User: The target is the single-stranded DNA-binding protein from Desertihabitans: MVHPDAVAPGRGRREDRAVDAFVTMNGWVGTDVQAYDGPSAFATFRLGATPRFRRNGDWVDGPTNWISVRCYRSLAENVAGSVRKGEPVVVTGRLRTSSWTDQSGETRDRLVLEASVVGHDLSLGTTTFRRTEKSVPEEVSEDEREAMISSMEQRQAAEVTAVAG

The starting nanobody, numbered sequentially along its chain, is: QVKLQESGGGLVQPGESLTLSCAVSVRVLDIVIVGWYRQAPGKQREMVASILGDRYLNYLDSVKGRFTVSRDNTKNTVKLQMNSLKPEDTAIYYCNAVLDPDFEIGSYWGQGTQVTVSS

Model: Every structure and every effect on binding described here comes from computation, not experiment.

User: Does mutating the nanobody's Tyr59 to Pro gain or lose affinity?

Model: It is predicted to lose a great deal. Tyr59, in CDR2, has no steady target contact, yet the mutant cannot be placed reliably on the target. Proline may distort the backbone supporting CDR2.

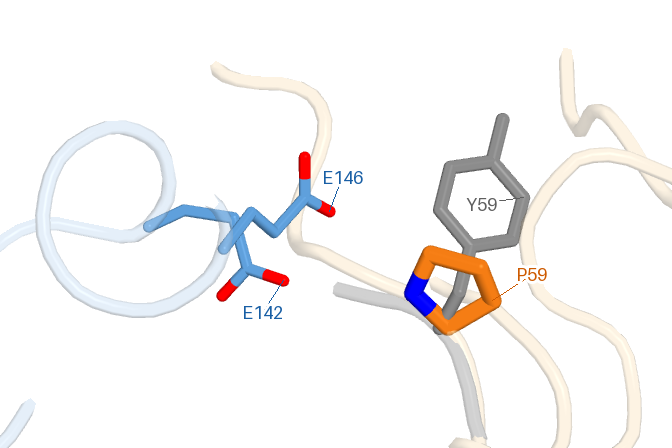
Tyr59 to Pro, overlaid on the parent's pose near target Glu142 and Glu146, with the old side chain gray, the new orange and target residues blue. Each close-up shows one of several predicted models, with close polar atoms joined by dashes; some don't hold up in repeat predictions, and the text doesn't count them.

User: Is Ile33 to Val an improvement?

Model: No, it's a predicted step backward. Ile33, in CDR1, rests against target Tyr36, Ser40 and Phe42, and with valine the binding pose becomes uncertain. The shorter side chain probably underfills this aromatic patch.

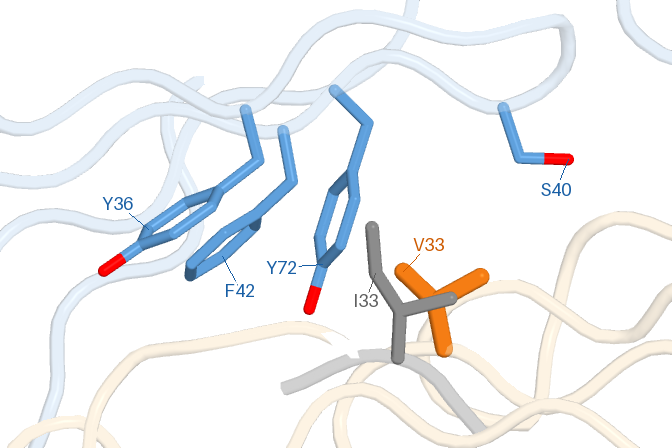
Ile33 to Val, with target Tyr36, Ser40, Phe42 and Tyr72.

User: What is the expected outcome of Ser107 to Met?

Model: Probably diminished binding. Both side chains touch target Tyr36 from CDR3, but the nanobody shifts. Its Asn58 gains a hydrogen bond to the backbone of target Pro39, while its Tyr37 and Ile105 lose contact with target Pro39 and Phe42, respectively. Methionine may be too bulky here.

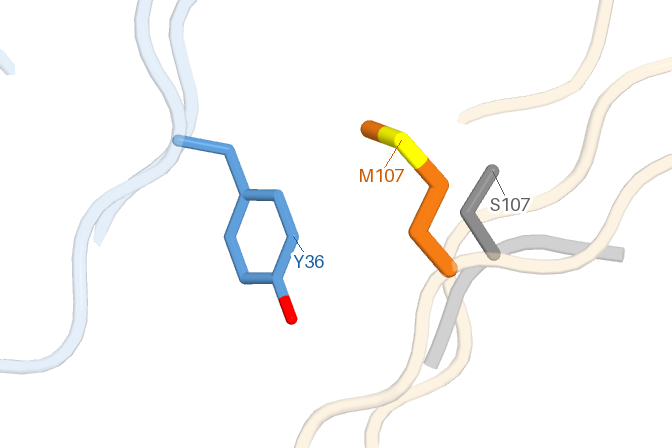
Ser107 to Met, beside target Tyr36.

User: Is Phe103 to Gly tolerated?

Model: Yes, with predicted affinity about unchanged. This CDR3 residue keeps its backbone hydrogen bond to target Gln34 but gives up packing against Thr44, Phe45, Arg46 and Ser68. The pose moves, and nanobody Asp30 loses its hydrogen bond to target Ser98. The ring seems dispensable despite its contacts, but without a gain, the starting design remains the parent.

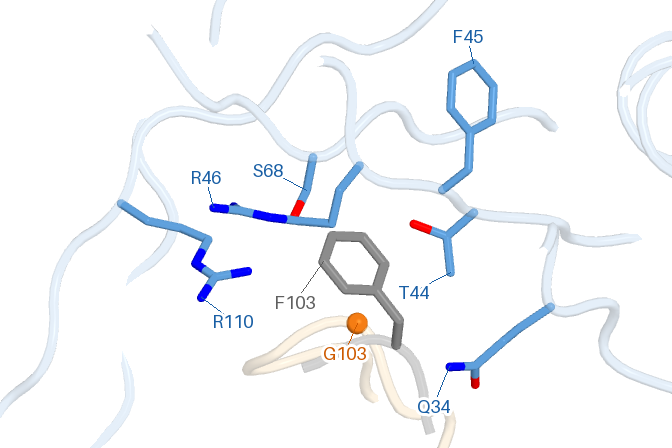
Phe103 to Gly, with target Gln34, Thr44, Phe45, Arg46, Ser68 and Arg110.

User: Does Leu29 to Ile gain or lose affinity?

Model: Neither, in the prediction. Both residues only graze target Trp100 from CDR1, so rearranging the side chain's branch probably matters little.

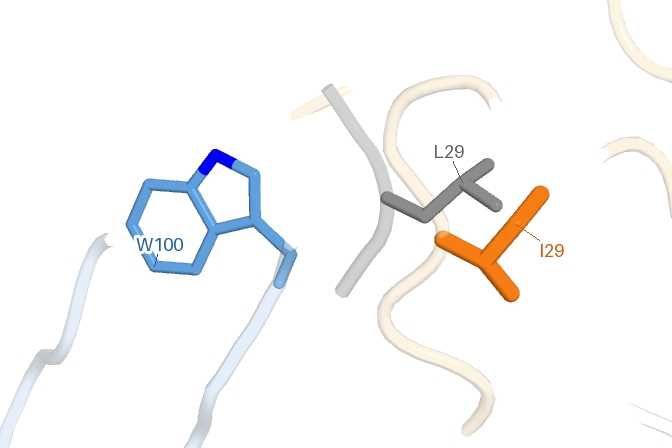
Leu29 to Ile, beside target Trp100.

User: Does Tyr56 to Phe improve on the parent?

Model: No, it's predicted to be on par. Either ring lies against target Tyr72 and Arg73, suggesting that this CDR2 position doesn't need its hydroxyl. The pose shifts, and nanobody Asn58 gains a hydrogen bond to target Ser40.

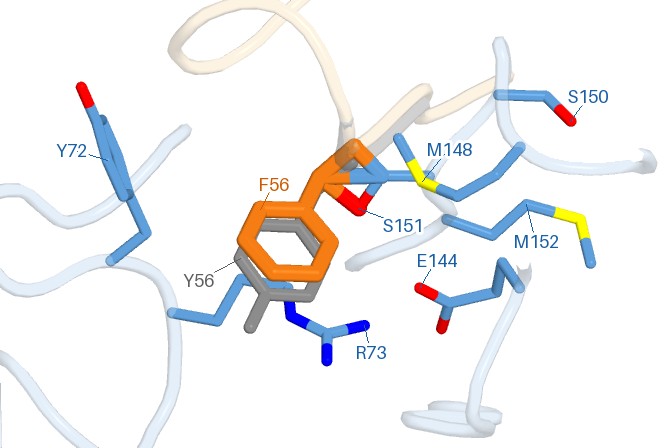
Tyr56 to Phe, with the parent overlaid on the new pose, showing target Tyr72, Arg73 and nearby residues including Met148 and Met152.

User: What should I expect from Gly106 to Tyr?

Model: Probably improved binding, so this becomes the parent. Neither residue holds a steady target contact, but the pose changes. Nanobody Asp30 now touches target Ser99, Pro101 meets target Trp100, and Asp100 makes a backbone hydrogen bond with target Arg110. The benefit looks indirect, perhaps because replacing a flexible glycine reshapes CDR3.

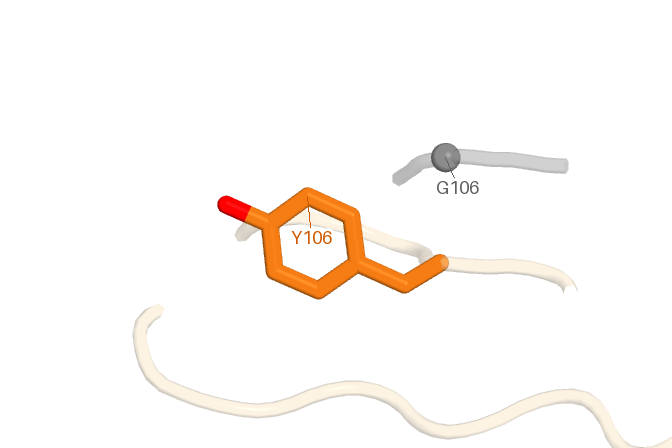
Gly106 to Tyr, with no target residue close enough to draw.

User: Is Phe103 to Gly tolerated in this parent?

Model: Yes, and predicted affinity even improves, so the mutation joins Tyr106 in the new parent. Here the phenylalanine leans on target Arg46, whereas glycine just brushes Gln34, Thr44, Arg46 and Ser68. Nanobody Leu52 and Arg55 also lose packing against target Ser40 and Arg94, respectively, so the contacts don't explain the gain. Glycine may let the altered loop settle better. A mutation that is neutral in one background can help in another.

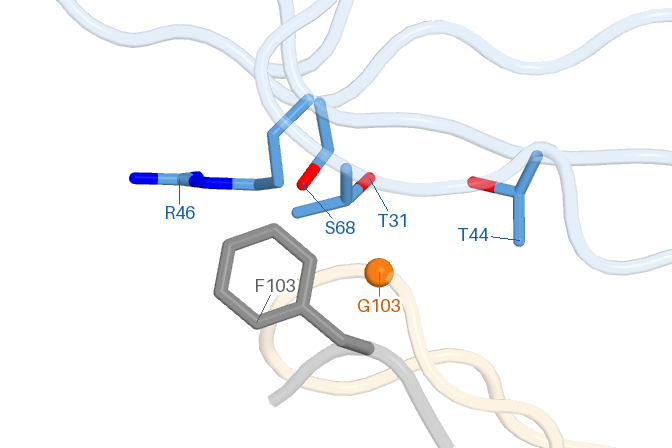
Phe103 to Gly in the Tyr106 background, with target Thr31, Thr44, Arg46 and Ser68.

User: Does Arg55 to Lys raise or lower affinity?

Model: Neither is predicted. The pose shifts, but lysine still puts a positive charge from CDR2 near target Arg94, so any repulsion presumably remains.

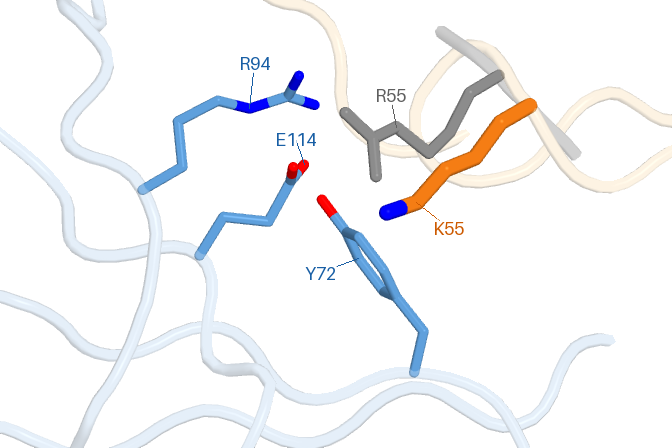
Arg55 to Lys, with target Tyr72, Arg94 and Glu114.

User: Is Gly103 to Tyr an improvement?

Model: No, the prediction is a step backward. Where glycine makes only glancing contact, tyrosine presses against target Arg46 and hydrogen-bonds to it. Those interactions apparently don't repay the cost of fitting a side chain into this part of CDR3.

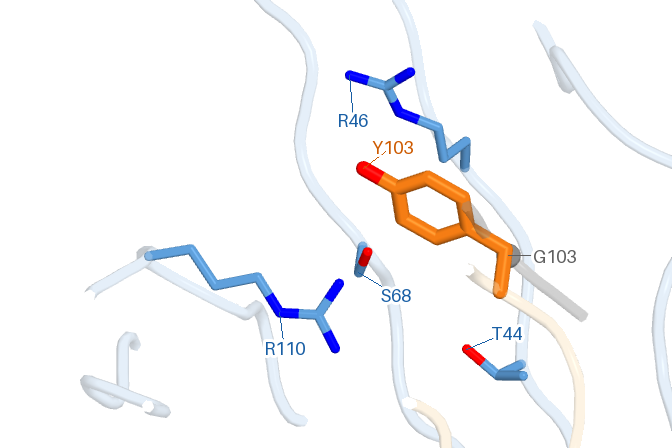
Gly103 to Tyr, with target Thr44, Arg46, Ser68 and Arg110.

User: What is the expected outcome of Arg27 to Gln?

Model: Probably unchanged binding. This CDR1 residue hydrogen-bonds to target Thr101 backbone to backbone, which glutamine can do too. Elsewhere, nanobody Arg55 gains a salt bridge with target Glu114, without evident benefit.

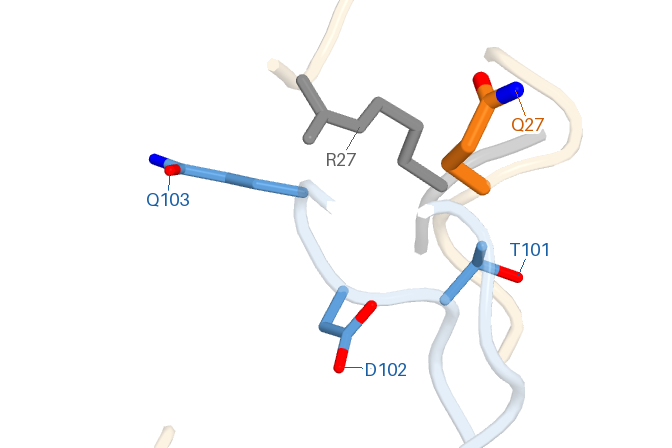
Arg27 to Gln, with target Thr101, Asp102 and Gln103.

User: Is Leu52 to Thr tolerated?

Model: Yes, with predicted affinity about the same. Threonine preserves the CDR2 contact with target Tyr72, so a large hydrophobic residue seems unnecessary. In CDR1, Val26 and Leu29 gain packing against target Gln103 and Trp100, and Asp30 forms a salt bridge with target Arg110. Nanobody Asp100, meanwhile, loses packing against target Arg70.

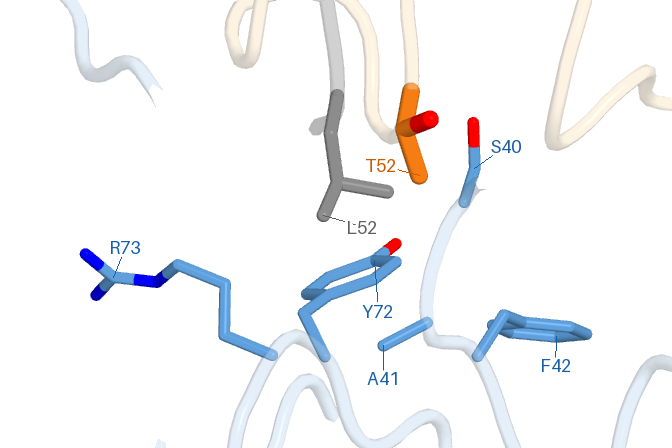
Leu52 to Thr, with target Ser40, Ala41, Phe42, Tyr72 and Arg73.

User: Does Ile105 to Leu gain or lose affinity?

Model: It is predicted to lose affinity. Both residues sit against target Gln34, Ala35, Tyr36, Phe42 and Thr44. Nanobody Ile33 and Leu52 even gain contact with target Phe42, and Tyr37 hydrogen-bonds to target Tyr36. The contacts don't account for the loss, though isoleucine's branching near the backbone may fit better or steady CDR3.

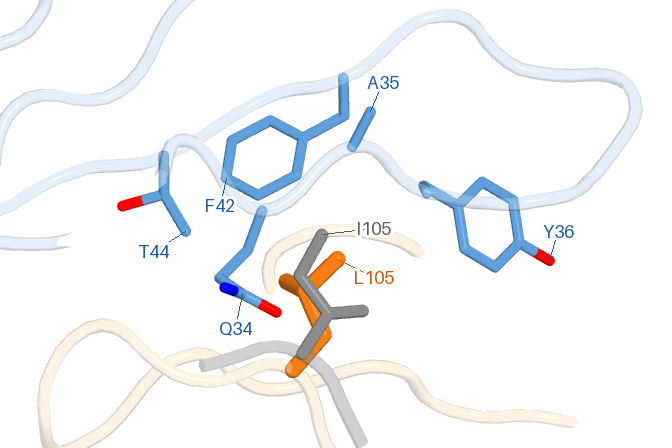
Ile105 to Leu, with target Gln34, Ala35, Tyr36, Phe42 and Thr44.

User: Does Gly103 to Gln improve on the parent?

Model: No, it's predicted to be worse. Glutamine replaces glycine's light contacts with hydrogen bonds to target Thr44 and Ser68 and packing against Arg46. The nanobody moves, with Ile33 and Leu52 reaching target Phe42 and Ser40, while Asp30 and Asp100 lose packing against target Ser98 and Arg70. Glycine now outperforms phenylalanine, tyrosine and glutamine alongside Tyr106, suggesting that this loop needs room or flexibility.

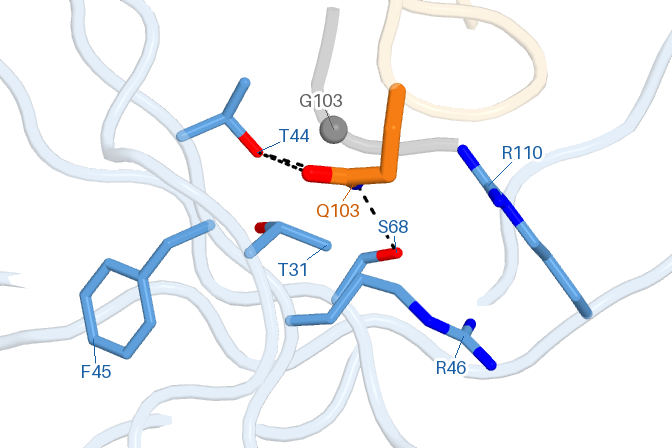
Gly103 to Gln, with target Thr31, Thr44, Phe45, Arg46, Ser68 and Arg110.

User: What should I expect from Leu29 to His?

Model: Probably unchanged binding. Leucine only skims target Ser99 and Trp100, and histidine has no lasting contact in the shifted pose. There seems to be little to lose at this edge.

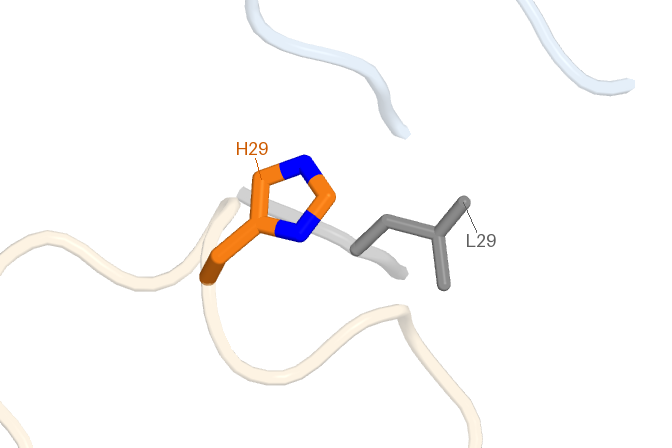
Leu29 to His, with the parent overlaid on the new pose and no target residue close enough to draw.

User: Is Asp100 to Pro tolerated?

Model: No, predicted affinity falls sharply. Asp100, in CDR3, lies against target Phe42 and Arg70 and forms a salt bridge with the arginine. Proline keeps only the Phe42 contact, and the pose shifts. Losing the charge pair is a likely cause, although proline may also distort the loop.

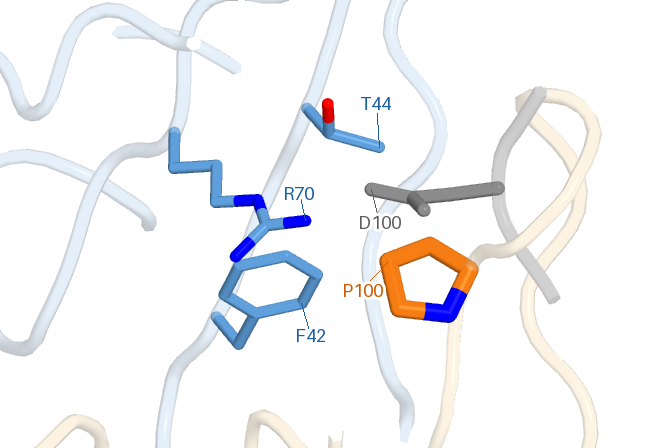
Asp100 to Pro, with target Phe42, Thr44 and Arg70.

User: Does Leu29 to Tyr gain or lose affinity?

Model: Neither, as modelled. The pose shifts, and tyrosine gives up leucine's faint contacts with target Ser99 and Trp100 without making steady new ones. Together with isoleucine and histidine, this suggests a permissive position.

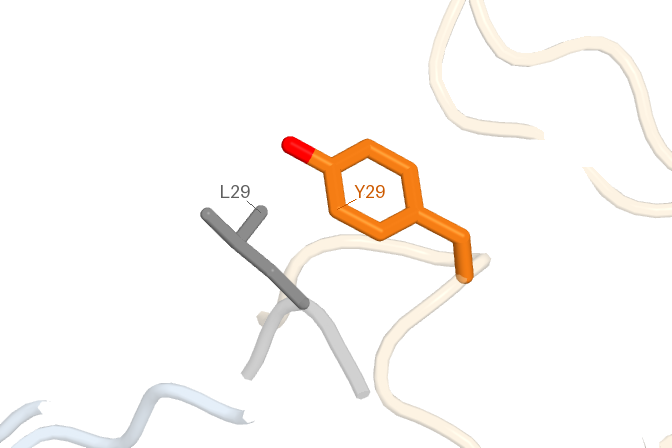
Leu29 to Tyr, with the parent overlaid on the new pose and no target residue close enough to draw.

User: Which design is best overall?

Model: The one carrying Gly106 to Tyr and Phe103 to Gly. It is predicted to bind far better than the start, with moderate confidence in the modelled interface. Its sequence is: QVKLQESGGGLVQPGESLTLSCAVSVRVLDIVIVGWYRQAPGKQREMVASILGDRYLNYLDSVKGRFTVSRDNTKNTVKLQMNSLKPEDTAIYYCNAVLDPDGEIYSYWGQGTQVTVSS

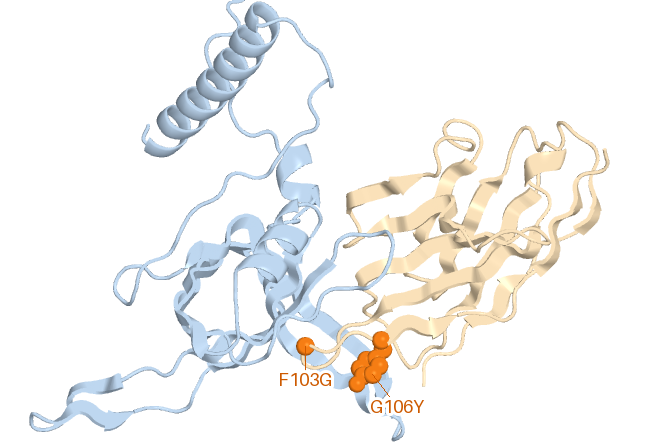
The whole final complex, with the target pale blue, the nanobody pale orange and the side chains that differ from the start as orange spheres.

User: What does this target want from a binder?

Model: The predictions favor closely fitting hydrophobic side chains on the target's Tyr36 and Phe42 patch. Isoleucine is preferred over valine at nanobody position 33 and over leucine at 105, with Val32 and Val98 alongside. Framework Tyr37 and Met47 cover target Pro39, and an aromatic ring at nanobody position 56 meets target Tyr72 and Arg73.

Acidic side chains pair with the target's arginines, as might suit a DNA-binding surface. Nanobody Asp30 and Asp100 meet Arg70, Asp54 meets Arg94 and Arg96, and Asp102 meets Arg110, though only Asp100 is probed by a mutation.

In CDR3, the predictions favor Tyr106 together with Gly103, even though neither makes firm target contact. Nanobody positions 27, 29, 52 and 55 accept the substitutions tried. The predictions argue against proline at 59 or 100, methionine at 107, and filling position 103 with a larger side chain just to add contacts.